A single phenylalanine is the only aromatic residue at this site, where it sits in a helix among aliphatic neighbours, with a strand and loops nearby. The target is a water stress and hypersensitive response domain-containing protein from Olavius algarvensis associated proteobacterium Delta 3, possibly just one domain of it.

Target sequence: MTPNVRNPWAAGLLAVIWLISGCAGVNRRVEPPKMHFAGIQLKEISGLESTFQVDLRVINGNPMPLAIEGITCDLTVNERRFASGVSGENSKIAAYGTAVVSITLYSSILDVFKGVLTMEKEDTVEYILAGKVQLGGGVRPSTIPFKISGTLDAVTLQ

The binder has 64 residues, with two helices joined by a loop.

Starting binder: DDEDELEFAAEISRYLRQLMRENNMGANGRASGREQYRLLKKAVREIRRRYRAWLRRRRRRRRR

Computed backbone of the complex, before any changes:
């Protein structure tokens, strides 16, 4: 259906509507937040299943709040899969702010003791925390991969 | 075979649960990071000790 151009008010109104519609689909660009390992705790052991809480420090370097809508996380210890989990818990991180986000990871006791057996006499634990953060609020990128690696020792477990 | 391994995992599960109770660890625990690291080292040593004993028991059950 072609618009009737004999009515200048109708053409002007349609132009305004068109401009408004064009802006509605724009995704805001954000800098990916920085992610740091903040801690891990053994929460519970039930039967042959164990749960861990992993704390991640998330730093928002953007001038607006970031909304976290989901996180997937896998923990590898000494190149063996140790635990994994998914969180759909919503969090908000203030503009230029920092927050600690916690994720429950699940492991079998079988995986726990096999991981322990890979530790040498020096009690050195090499870890990799990898996964994805799902951002809300229509931002781009909306899915942020992360990979955090290191070695656990007395200083790291503060 | 697989059943033997599950039996050992159950032993380790019981040990770790007891360790958590004795040291106020877990969801309601208040152990500091330094204390948790000390307990980790204790647990690692004990799990290794039990694993060696389990290997000896398994070897004896399988001897011919």
């Amino acid at each position: 259906m072609t618009p009737n151009v004999r009515n200048p008010w109708a053409a002007g109104l349609l132009a305004v509507i068109w401009l408004i519609s064009g802006c509605a689909g724009v995704n805001r660009r954000v800098e990916p937040p920085k992610m740091h390992f903040a801690g891990i705790q053994l929460k519970e052991i039930s039967g042959l299943e164990s749960t861990f809480q992993v704390d991640l420090r998330v730093i928002n370097g953007n001038p607006m709040p970031l909304a976290i809508e989901g996180i997937t996380c896998d923990l590898t210890v000494n190149e063996r899969r140790f635990a994994s989990g998914v969180s759909g818990e919503n969090s908000k991180i203030a503009a230029y702010g920092t927050a600690v986000v916690s994720i429950t990871l699940y492991s079998s006791i079988l995986d726990v003791f096999k991981g322990v057996l890979t530790m040498e006499k020096e009690d050195t634990v090499e870890y990799i925390l990898a996964g994805k953060v799902q951002l809300g609020g229509g931002v781009r990128p909306s899915t942020i991969p992360f990979k955090i690696s290191g070695t656990l020792d007395a200083v790291t477990l503060q | 075979d697989d059943e033997d391994e599950l039996e050992f995992a159950a032993e380790i599960s019981r040990y770790l649960r007891q360790l958590m109770r004795e040291n106020n660890m877990g969801a309601n625990g208040r152990a500091s990071g330094r204390e948790q690291y000390r307990l980790l080292k204790k647990a690692v040593r004990e799990i290794r000790r039990r694993y060696r004993a389990w290997l000896r028991r398994r070897r004896r059950r399988r001897r011919r």

Every structure and outcome here is computed rather than measured. All replacements are in the binder, and each variant is compared with the parent, the best design up to that point.

## Variant 1: position 48

Problem: R48, in helix 2, rests against target M119. What does R48->N do?

Solution: The variant is predicted to bind more weakly and has no reliable modelled pose. Asparagine may be too short to reach M119.

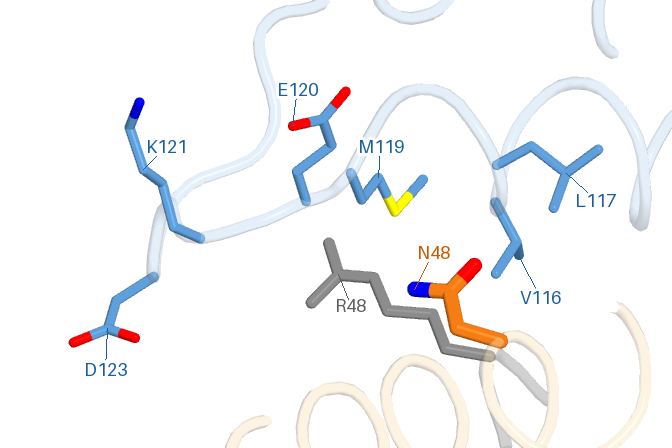
R48->N near target V116 and M119, with the old side chain gray, the new one orange and target residues blue. Only one of the repeated predictions is pictured each time, with dashes for its possible hydrogen bonds; the discussion ignores those that don't recur across predictions.

## Variant 2: neighbours in helix 2

Problem: Q36 grazes target I40 and Q41, while Y37 lies against target D153, A154 and L157. How does Q36->D + Y37->A fare?

Solution: The predicted effect is negative, and the pose is uncertain. Losing the ring probably removes useful packing, though the new charge could also contribute.

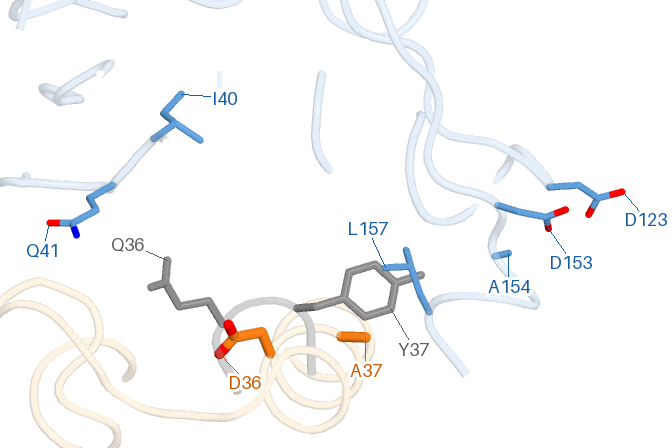
Q36->D + Y37->A with target I40, Q41, D153 and L157.

## Variant 3: position 51

Problem: Y51, in helix 2, contacts target L117. What follows from Y51->K?

Solution: This is a predicted loss, with no dependable pose. A flexible, charged lysine likely covers the leucine less well than a ring does.

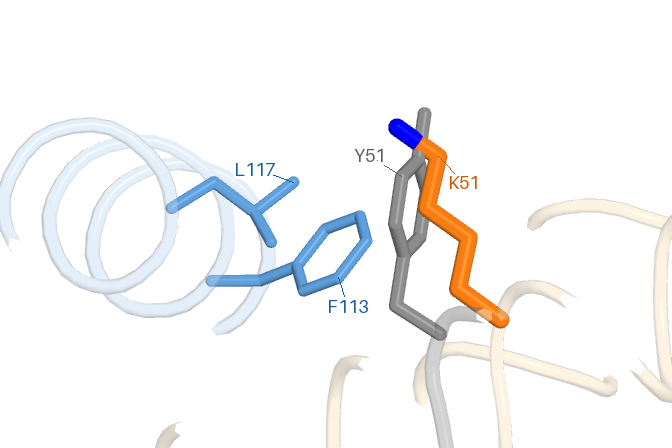
Y51->K beside target F113 and L117.

## Variant 4: helix 1 and the loop

Problem: In helix 1, E5 forms a salt bridge with target K114, and S13 touches target I109 and hydrogen-bonds to the target backbone at G47. Loop residue A27 makes a backbone hydrogen bond with target K43. What about E5->N + S13->K + A27->V?

Solution: Binding is predicted to weaken, and the binder cannot be placed confidently. Lysine may not fit serine's niche, but the three effects cannot be separated.

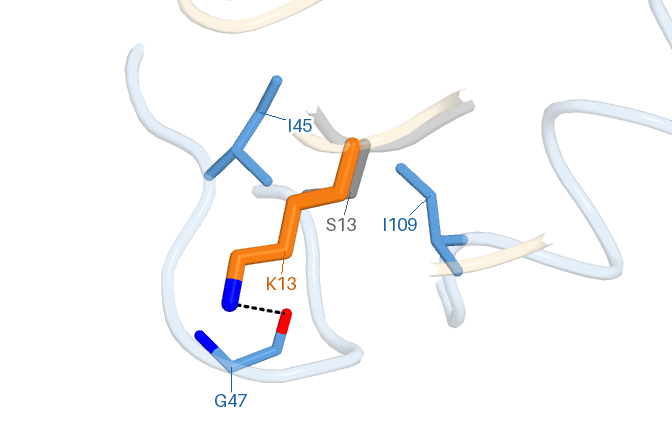
S13->K among target I45, G47 and I109.

## Variant 5: positions 9, 12 and 37

Problem: In helix 1, A9 brushes target L48, I109, L110 and F113, and I12 meets target I109. Y37 lies against target D153, A154 and L157. How does A9->S + I12->R + Y37->F compare?

Solution: The predicted effect is negative, without a trustworthy pose. Arginine beside a hydrophobic patch is a plausible cause, though it is not tested alone.

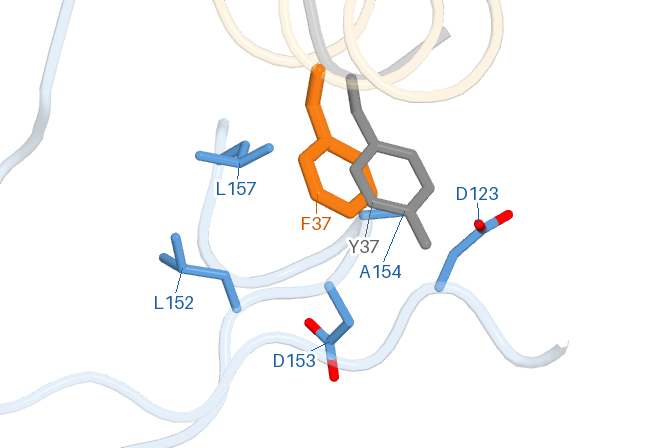
Y37->F, laid onto the parent's pose, near target D153, A154 and L157.

## Variant 6: positions 9, 40 and 41

Problem: A9 faces that same hydrophobic patch. In helix 2, L40 has no consistent target contact and K41 touches target D123. What does A9->D + L40->K + K41->L do?

Solution: The variant is predicted to bind more weakly, with its placement unresolved. Burying aspartate could be costly, as could removing lysine from an acidic neighbour.

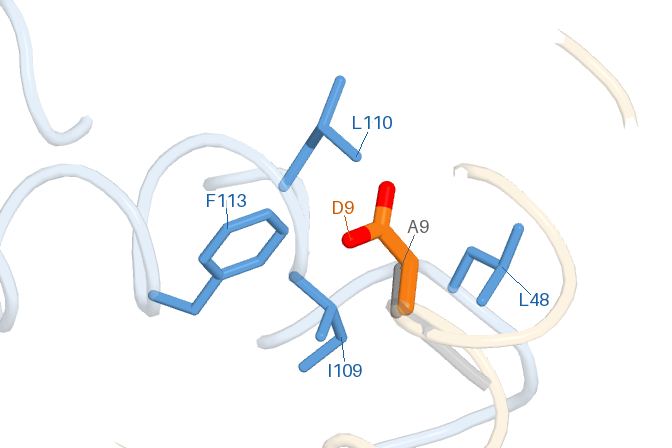
A9->D, laid onto the parent's pose, among target L48, I109, L110 and F113.

## Variant 7: position 17

Problem: R17, in helix 1, leans on target I45. What is the effect of R17->Y?

Solution: It brings a predicted loss and no reliable pose. Tyrosine could also cover an isoleucine, so the contacts do not explain this result.

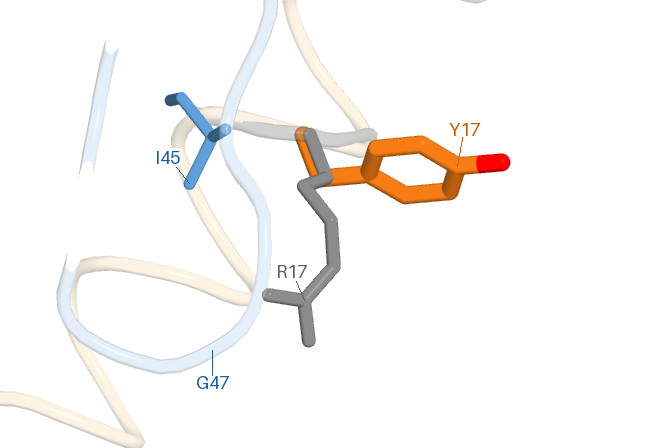
R17->Y near target I45 and G47.

## Variant 8: position 12

Problem: I12 sits against target I109. What happens with I12->V?

Solution: The variant is predicted to bind more tightly and becomes the parent. V12 touches both I109 and F113 of the target, suggesting that one carbon fewer lets helix 1 settle closer.

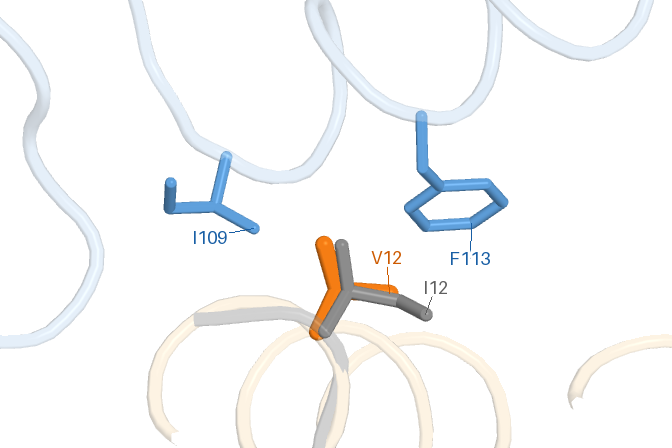
I12->V beside target I109 and F113.

## Variant 9: around the loop

Problem: A27 has its backbone bond to target K43, loop residue A31 has no lasting contact, and Q36 grazes target Q41. How does A27->P + A31->I + Q36->N fare?

Solution: A large predicted gain makes this the new parent. N36 hydrogen-bonds to the target backbone at I40, and I31 brushes target Q41. P27 gives up the bond to target K43, but binder G26 now makes one. Binder L16 gains contact with target L42, while S13 loses target I109. The loop may fit the strand better, although no single replacement can take the credit.

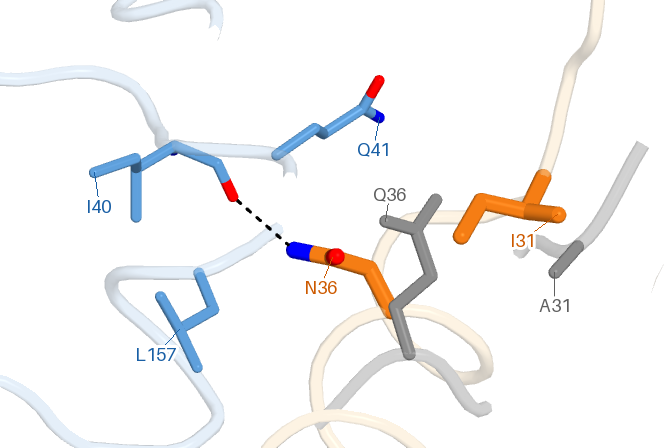
Q36->N and A31->I with target I40, Q41 and L157.

## Variant 10: positions 40 and 48

Problem: L40 now skims target L157, and R48 rests on target V116. What follows from L40->A + R48->K?

Solution: The predicted effect is positive, and both are carried forward. A40 has no regular contact, while K48 lies against target M119 and hydrogen-bonds to its backbone. S13 regains target I109, though L16 and M20 lose target L42 and E44, respectively. Lysine may supply the reach that asparagine lacks, but A40 could contribute too.

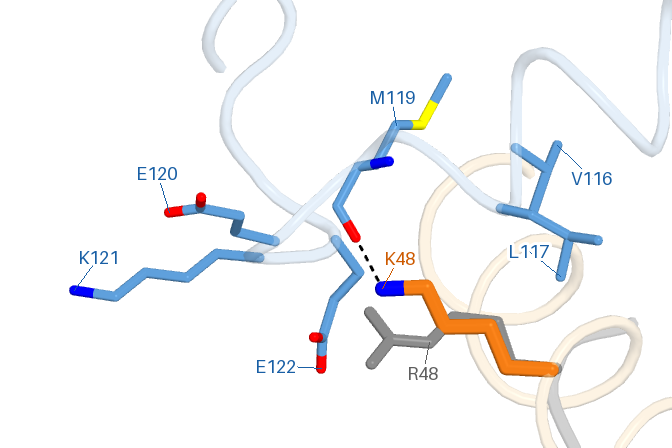
R48->K near target V116, M119 and E122.

## Variant 11: position 6

Problem: L6, in helix 1, only brushes target L48. What does L6->E do?

Solution: Predicted binding is essentially unchanged, so the parent stays. E6 grazes target L48 and L110, and is probably exposed enough to tolerate a charge.

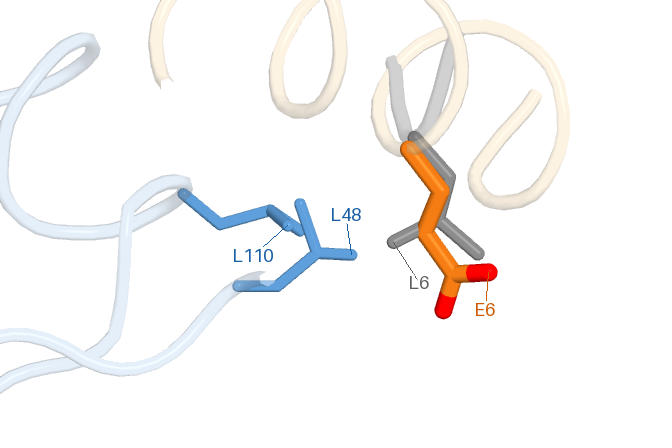
L6->E beside target L48 and L110.

## Variant 12: positions 17, 33 and 41

Problem: R17 touches target I45, G33 in helix 2 has no stable contact, and K41 meets target D123. How does R17->Y + G33->W + K41->Y compare?

Solution: The predicted effect is neutral, and the parent stays. Y17 keeps target I45, W33 covers target G39, I40 and Q41, and Y41 meets target E122. Since R17->Y alone gives a predicted loss in the starting design, either its effect depends on context or the other replacements offset it.

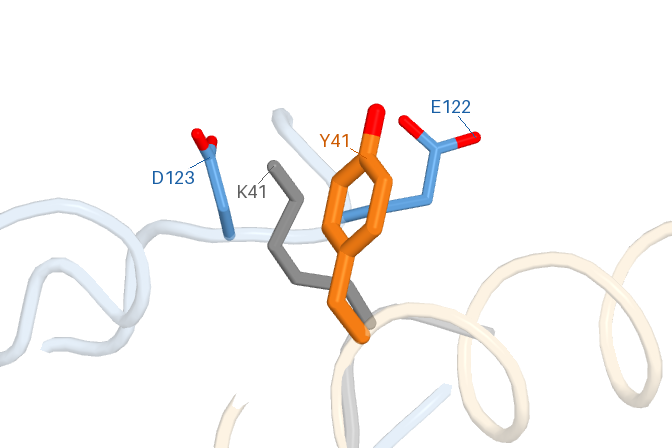
K41->Y with target E122 and D123.

## Variant 13: positions 12 and 16

Problem: V12 contacts target I109 and F113, and L16, one helical turn away, contacts target I45. What about V12->I + L16->Y?

Solution: The variant is predicted to bind far more weakly and lacks a credible pose. It undoes the favorable valine replacement and adds a ring nearby, plausibly overcrowding the interface.

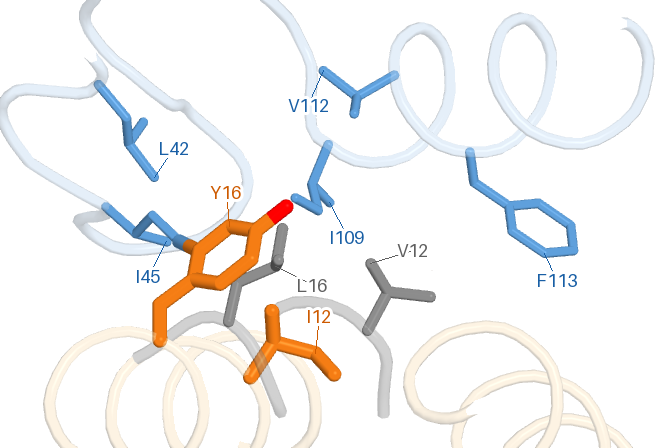
V12->I + L16->Y among target L42, I45, I109 and F113.

## Variant 14: position 29

Problem: Loop residue G29 makes slight contact with target K43. What is the effect of G29->A?

Solution: Predicted binding holds level, and the parent is kept. A29 forms a backbone hydrogen bond to target K43, which apparently adds little.

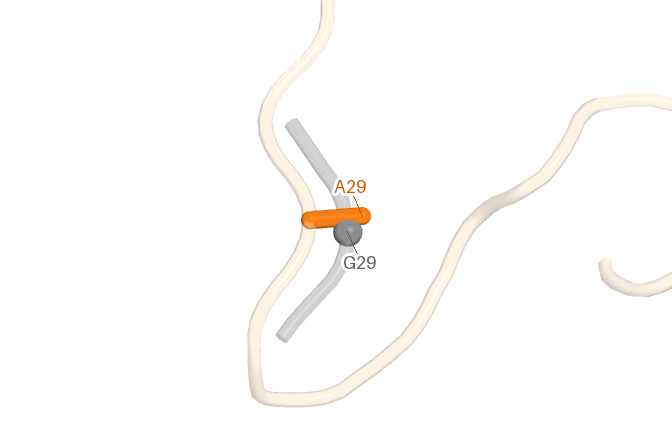
G29->A, with no target residue close enough to be drawn.

## Variant 15: position 33

Problem: G33 has no persistent partner on the target. What happens with G33->N?

Solution: There is no appreciable predicted change, and the parent stays. N33 only skims target Q41 and L157, suggesting a permissive edge position.

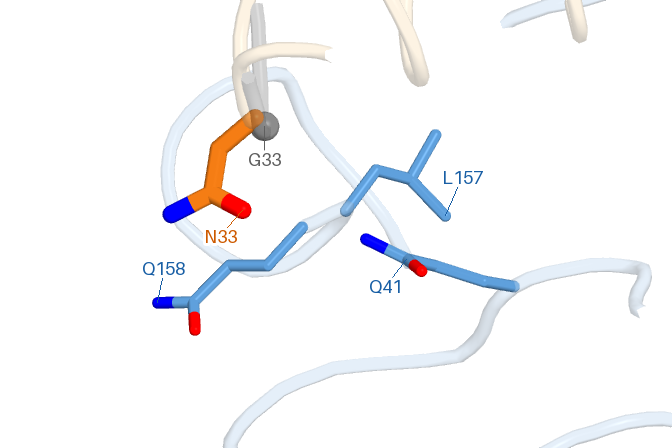
G33->N near target Q41, L157 and Q158.

## Variant 16: positions 25 and 36

Problem: Loop residue M25 grazes target L42. N36 bonds to the target backbone at I40 and touches target Q41. How does M25->E + N36->D fare?

Solution: The result is a large predicted loss, with no settled pose. Aspartate cannot donate a side-chain hydrogen bond as asparagine can, which may matter, and glutamate may suit the nearby leucine poorly.

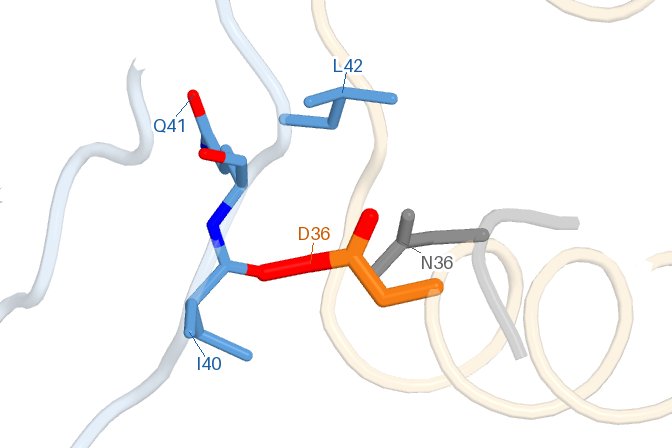
N36->D beside target I40, Q41 and L42.

## Variant 17: positions 8, 10 and 27

Problem: In helix 1, F8 lies against target F113 and A10 brushes target L48. P27 skims target K43 and E44. What does F8->Y + A10->I + P27->L do?

Solution: The predicted effect is strongly negative, and the pose is unreliable. A buried hydroxyl, crowding at position 10 or a looser loop could each be responsible.

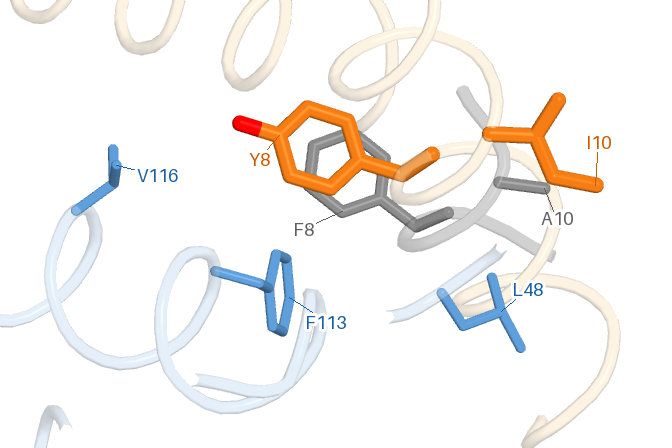
F8->Y and A10->I with target L48, F113 and V116.

## Variant 18: positions 37 and 41

Problem: Y37 rests on target A154 and L157, and K41 on target D123. What follows from Y37->F + K41->F?

Solution: The variant is predicted to bind more weakly. F37 meets target I40, L152 and L157, while F41 spreads across target E122 to V125, D153 and A154. Despite this broader contact, an uncharged ring may shield acidic groups from water without compensating them. The missing tyrosine hydroxyl may also matter.

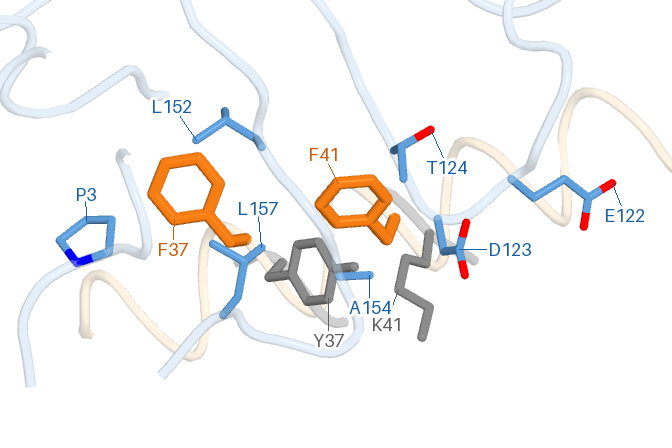
Y37->F + K41->F near target E122, D123, L152 and L157.

## Variant 19: position 10

Problem: A10 touches target L48 only lightly. What is the effect of A10->P?

Solution: The variant is predicted to bind more tightly and becomes the parent. P10 sits firmly against target L48. Binder E5 trades its salt bridge with target K114 for contact with target F113 and L117, and L16 regains target L42. A9 loses target F113, and K48 loses its packing against target M119. Proline usually disrupts helices, but here it may adjust helix 1 to fit the surface.

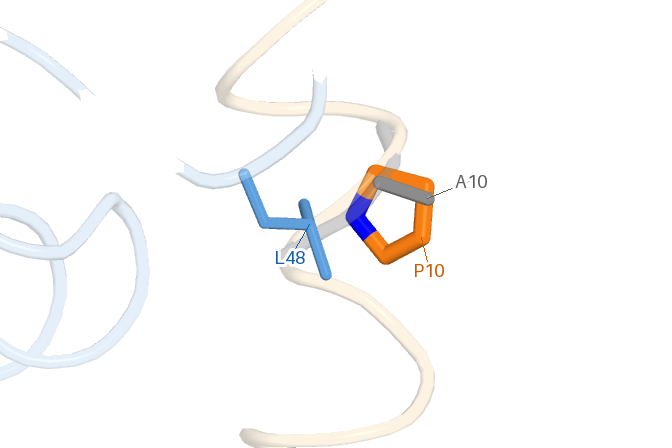
A10->P beside target L48.

## What the target wants

The best design overall is variant 19, predicted to bind far more tightly than the start. It carries A10->P + I12->V + A27->P + A31->I + Q36->N + L40->A + R48->K.

Final binder: DDEDELEFAPEVSRYLRQLMRENNMGPNGRISGRENYRLAKKAVREIKRRYRAWLRRRRRRRRR

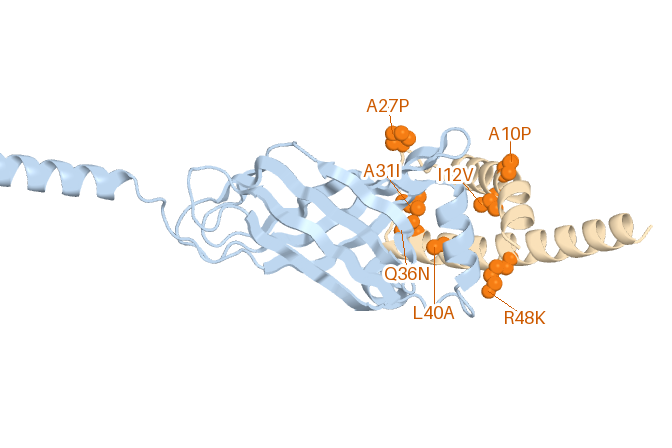
The final complex, with the target pale blue, the binder pale orange and side chains that differ from the start shown as orange spheres.

The predictions favor close hydrophobic cover of target I109, F113, V116 and L117, supplied by binder F8, V12, V44, I47 and Y51. Valine is preferred to isoleucine at position 12, and tyrosine to lysine at 51. Proline at 10 suits target L48, while binder L16, R17 and M20 cover target I45.

They also favor hydrogen bonds around this patch. Binder S13, N36 and K48 reach the target backbone at G47, I40 and M119, and the loop containing P27 bonds to target Q41 and K43 through its own backbone. Binder Y37 lies against target D153 and L157, with K41 and R45 beside acidic target E122. Support for P27, I31, N36, A40 and K48 comes from combined replacements.

The predictions discourage asparagine at 48 and, less certainly because these changes come in groups, charges at 9 or 12, extra bulk at 13 or 16, aspartate at 36 and replacing Y37. Positions 6, 29 and 33 tolerate the single replacements tried, and added contact alone does not ensure a predicted gain.